# Antibody variants against a Methylophaga HPt domain-containing protein

The target is an HPt domain-containing protein from Methylophaga: MERETTHALWDREGAYNRLLNDEALLQKMMQMFLDNVEKAMSVLESSRSQKDFVSIKAHAHKLKGSASAVGALRVVDDCIAIEEAANATDIERIESEMSLLKNDISDIQLTMTDYLNHNTT

The starting antibody Fv, with VH and VL each numbered sequentially: VH: QVQLVQSGAEVKKPGSSVKVSCKASGGTFNDFKISWVRQAPGQGLEYLGEVLSVLSKANYNKKFKGRVTITADKSTSTAYMELSSLRSEDTAVYYCARQPGPSFDPKHYEEYWGQGTMVTVSS VL: DVVMTQSPLSLPVTLGQPASISCRSSQSLDDKIYLYNFNWFQQRPGQSPRRLIYKLSNRASGVPDRFSGSGSGTDFTLKISRVEAEDVGVYYCMQPWKKQRTFGQGTKLEIK

All structures and binding outcomes here are computed predictions, not laboratory measurements.

## CDR-H3 and the target's helices

The first variant carries VH D105S in CDR-H3, and predicted affinity is about the same. The aspartate only grazes target I80, and the serine only grazes target S68. Neither side chain is much engaged, which may be why removing the charge matters so little. The starting design remains the incumbent, the best design so far.

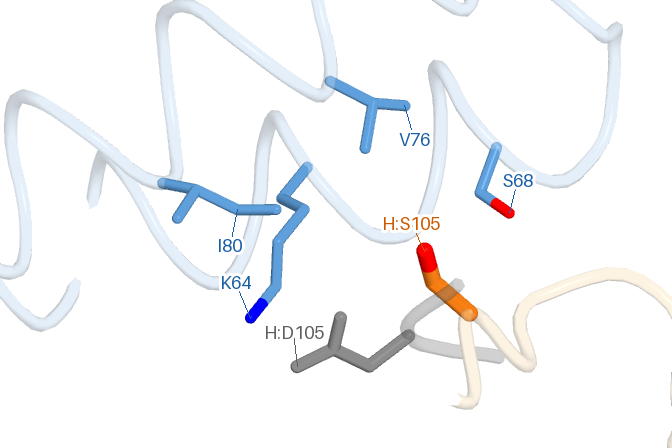
VH D105S near target K64, S68, V76 and I80, with the old side chain in gray, the new one in orange and target residues in blue. Dashes in these pictures mark polar contacts in a single prediction; a bond that most other predictions lack is treated as absent in the text.

VH S103F/VL P96A, in CDR-H3 and CDR-L3, outperforms the incumbent in silico by a wide margin. VH S103 merely brushes target G65, S68 and A69, whereas the phenylalanine lies against G65 and A69 and reaches target M29. Glycine and alanine leave room on a helix surface, and a flat, nonpolar ring plausibly fills it. VL A96 keeps the proline's backbone hydrogen bond to target N21.

Elsewhere, VH K107 gains a salt bridge to target D77, while VH K33, L55 and K57 give up some contact. This comparison alone cannot divide the credit between the changes, and both pass into the new incumbent.

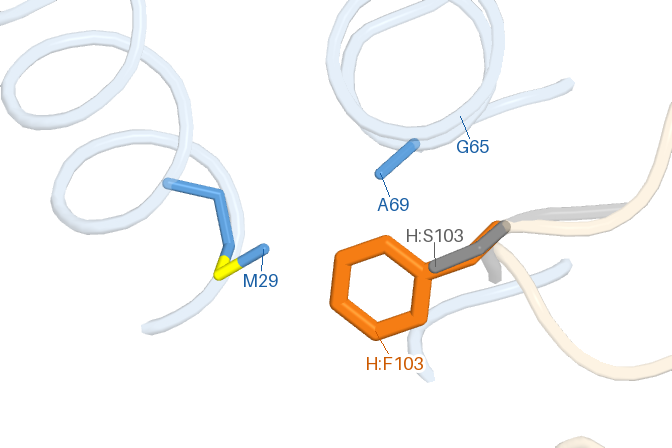
VH S103F beside target M29, G65 and A69.

With VH F103H, predicted affinity is far lower. Histidine still covers target G65 and A69 but loses M29, and the salt bridge from VH K107 to target D77 disappears. A smaller, more polar ring seems a poor partner for the methionine, so VH F103 stays.

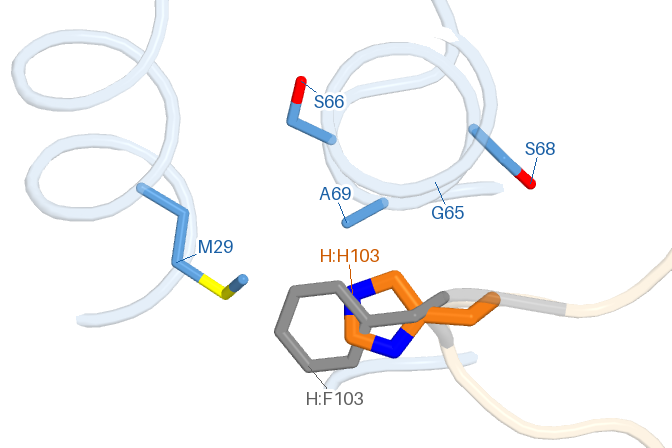
VH F103H with target M29, G65, S66, S68 and A69.

One residue earlier, VH P102I is expected to hurt. The proline rests against target L19 and A69, and its backbone hydrogen-bonds to target S68 and the backbone of A69. Isoleucine touches target R18 and L19 but makes neither bond, and VH F103 loses target M29. Proline's rigid ring probably holds the loop in a shape that serves its neighbor too. The incumbent keeps it.

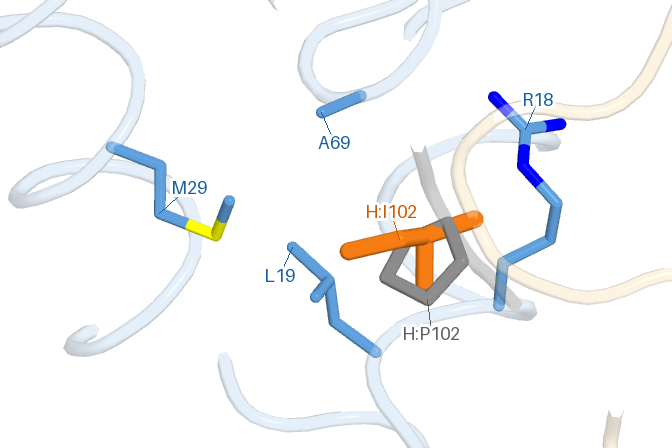
VH P102I among target R18, L19, M29 and A69.

Farther along CDR-H3, VH K107Y is expected to enhance affinity. The lysine offers a salt bridge to target D77. Tyrosine instead hydrogen-bonds to target H7, D77 and the backbone of L73, while leaning against H7 and L73. A ring tipped with a hydroxyl appears to suit this partly polar, partly nonpolar patch better than a flexible charge does. This variant becomes the incumbent.

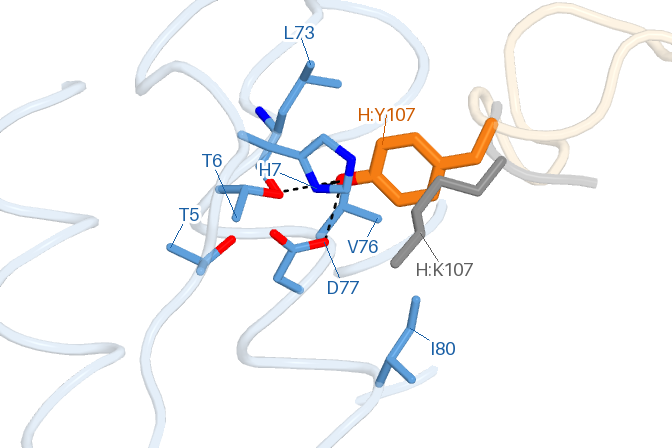
VH K107Y near target H7, L73, V76, D77 and I80.

At the same position, VH Y107I underperforms in silico. Isoleucine keeps contact with target H7 but loses L73, and its side chain cannot form the tyrosine's hydrogen bonds. VH P102 also loses its bond to target S68. Nonpolar bulk alone seems insufficient here, and the tyrosine is retained.

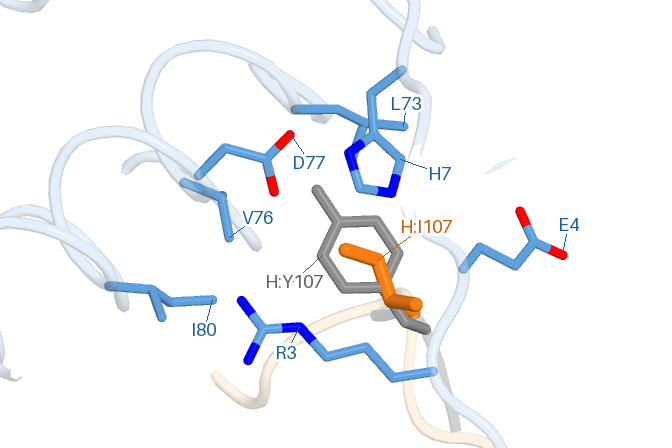
VH Y107I near target H7, L73, V76, D77 and I80.

VH F103A is expected to reduce affinity sharply. Alanine touches only target G65, giving up the ring's contacts with M29 and A69, and neighboring VH P102 trades its bond to target S68 for one to R18. Because this change is made alone, it supports the inference that the phenylalanine contributes heavily in its own right. The incumbent stands.

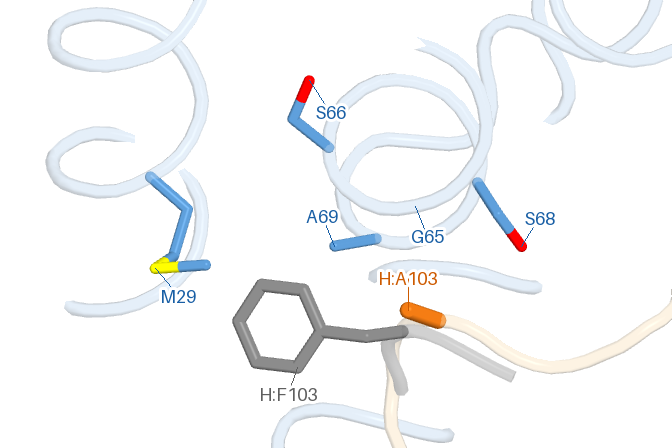
VH F103A with target M29, G65, S66, S68 and A69.

## Side chains in CDR-L1, CDR-H3 and CDR-H2

In CDR-L1, VL Y36F leaves predicted affinity essentially unchanged. The tyrosine hydrogen-bonds to target D11 and lies along E13, G14 and N17. Phenylalanine, lacking the hydroxyl, keeps only target E13. The lost contacts apparently add little, perhaps because water can satisfy the same polar groups. The change is not carried forward.

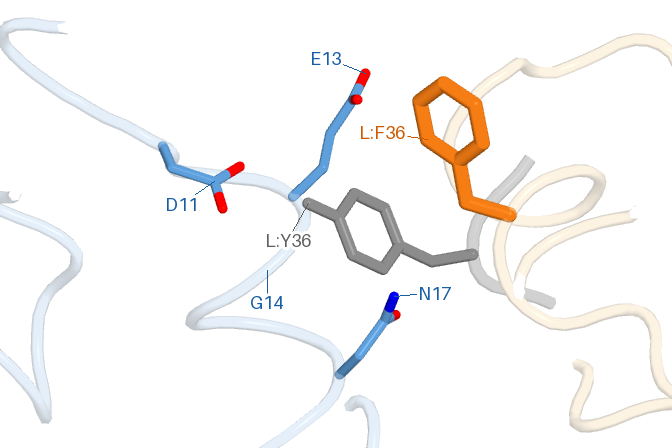
VL Y36F beside target D11, E13, G14 and N17.

Back in CDR-H3, VH F104S gives higher predicted affinity. Both residues hydrogen-bond to target S68 through the backbone, and neither side chain has a steady target contact in this comparison. Some contacts elsewhere drop away, including the bond from VL Y36 to target D11, so the contacts do not explain the gain. A small polar residue may simply be easier to accommodate than an unused ring. VH S104 joins the incumbent.

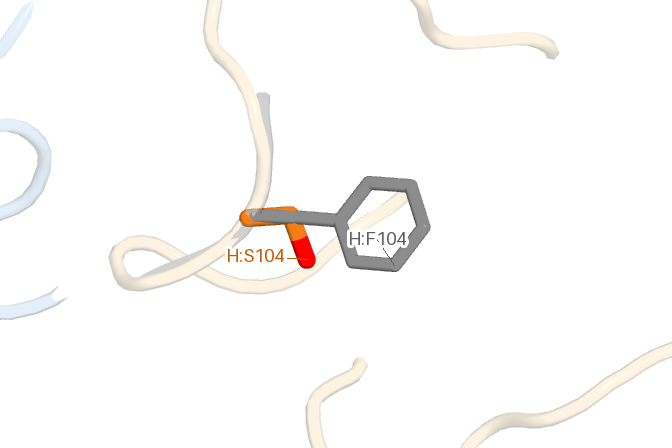
VH F104S, with no target residue close enough to be drawn.

VH L52W, in CDR-H2, underperforms heavily in silico. Leucine fits against target L19 and L20, where a helix gives way to a loop. Tryptophan keeps target L19 and reaches L25 and M29, but it loses L20, and VH L55 loses its own contact with target M29. The large ring may crowd a nonpolar cluster that is already well filled. The incumbent keeps its leucine.

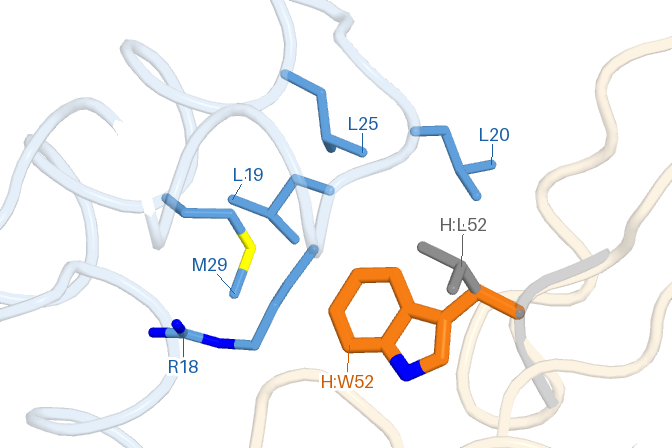
VH L52W among target R18, L19, L20, L25 and M29.

For VH F103L/VL Y34F, in CDR-H3 and CDR-L1, predicted affinity is lower. Leucine retains target G65 but misses M29 and A69. VL Y34 rests against target Y16, whereas its replacement finds no steady partner. The result fits a preference for phenylalanine at VH 103, although either change could account for the loss. Neither is adopted.

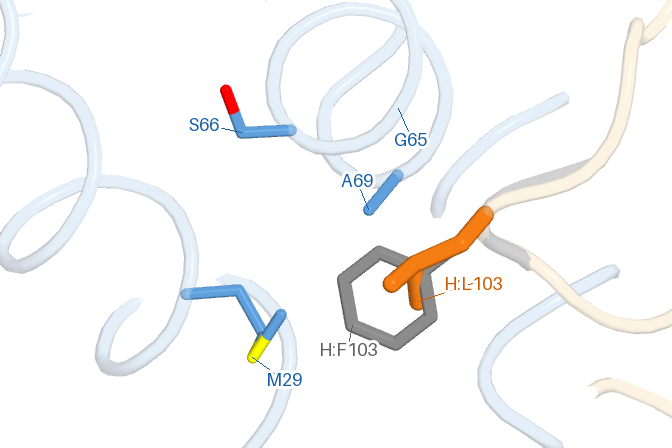
VH F103L with target M29, G65, S66 and A69.

## CDR-L3 and the target loop around N21

VL K98Q, in CDR-L3, is expected to neither help nor hurt. The lysine hydrogen-bonds to target N21 through its backbone, while glutamine makes only glancing contact there. The backbone of VL W97 picks up a bond to target N21, which may compensate. The incumbent is unchanged.

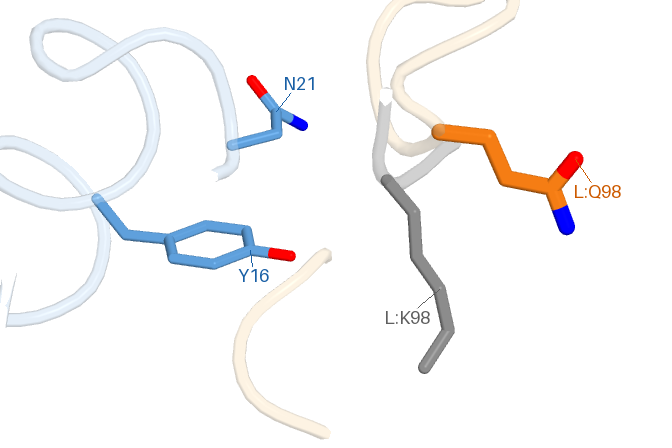
VL K98Q near target Y16 and N21.

Next door, VL K99H performs on a par with the incumbent in silico. The lysine lies against target D22 and forms a salt bridge with it, whereas histidine just skims target N21. Surface salt bridges often gain little over leaving both charges in water, and that may be the case here. VL K99 stays.

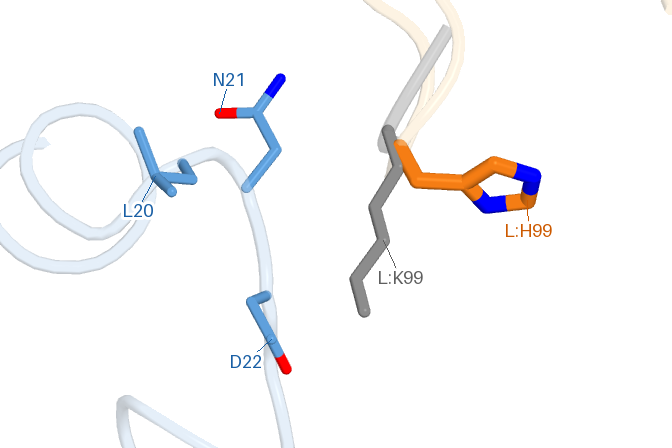
VL K99H beside target L20, N21 and D22.

## CDR-H3 and the surface around target S68

VH P106N is expected to reduce affinity. The proline nestles against target S68, L73 and V76, while asparagine makes no lasting contact. VH Y107 also loses its hydrogen bond to target H7, and a new salt bridge from VH D105 to target K64 does not make up the difference. Proline likely supplies both a nonpolar surface and a restraint on the loop, and it is kept.

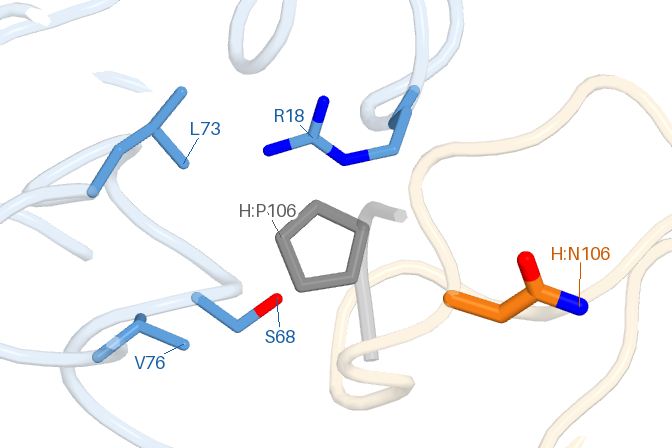
VH P106N near target R18, S68, L73 and V76.

The pair VH F103H/VL Y34F underperforms the incumbent in silico. Histidine again covers target G65 and A69 without M29, and VL F34 gives up target Y16 for a faint touch on E13. The drop is less severe than for VH F103H alone, but the incumbent has changed since then, so this does not show that VL Y34F softens it. Both changes are set aside.

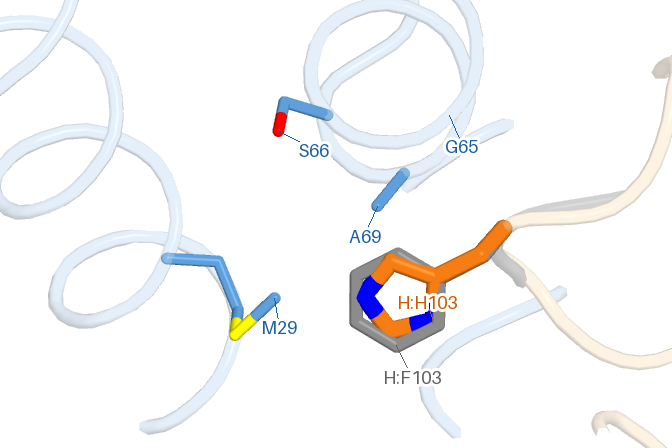
VH F103H with target M29, G65, S66 and A69.

## The interface as a whole

The best design carries VH S103F/F104S/K107Y and VL P96A, and its predicted affinity is far higher than that of the start. Its interface is modelled with confidence.

Its sequence is: VH: QVQLVQSGAEVKKPGSSVKVSCKASGGTFNDFKISWVRQAPGQGLEYLGEVLSVLSKANYNKKFKGRVTITADKSTSTAYMELSSLRSEDTAVYYCARQPGPFSDPYHYEEYWGQGTMVTVSS VL: DVVMTQSPLSLPVTLGQPASISCRSSQSLDDKIYLYNFNWFQQRPGQSPRRLIYKLSNRASGVPDRFSGSGSGTDFTLKISRVEAEDVGVYYCMQAWKKQRTFGQGTKLEIK

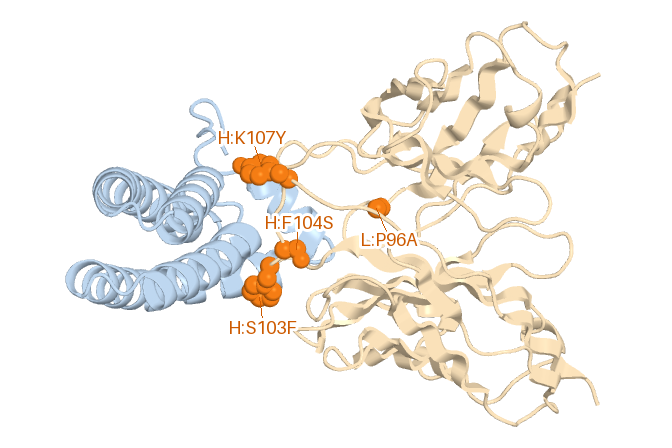
The whole final complex, with the target in pale blue, the binder in pale orange and side chains that differ from the start as orange spheres.

The predictions favor a binder that reaches the target's helices through CDR-H3. At VH 103 they favor phenylalanine, the only residue tried there that spans target M29, G65 and A69. At VH 107 they favor tyrosine, which combines ring contact with hydrogen bonds around target H7, L73 and D77. The prolines at VH 102 and 106 are preferred to the replacements tried, probably because they both touch the target and position those rings. Between them, serine is favored over phenylalanine at VH 104, and aspartate and serine fare alike at VH 105.

In CDR-H2, the predictions favor a moderately sized nonpolar residue, leucine, at VH 52 against target L19 and L20. VL 36, 98 and 99 each tolerate the change tried, even at the cost of a hydrogen bond or salt bridge, while the separate effects of VL 34 and 96 remain unresolved. The predictions argue against shrinking the ring at VH 103 or making it polar, putting a purely aliphatic residue such as isoleucine at VH 107, giving up the prolines at VH 102 and 106, and enlarging VH 52 to tryptophan.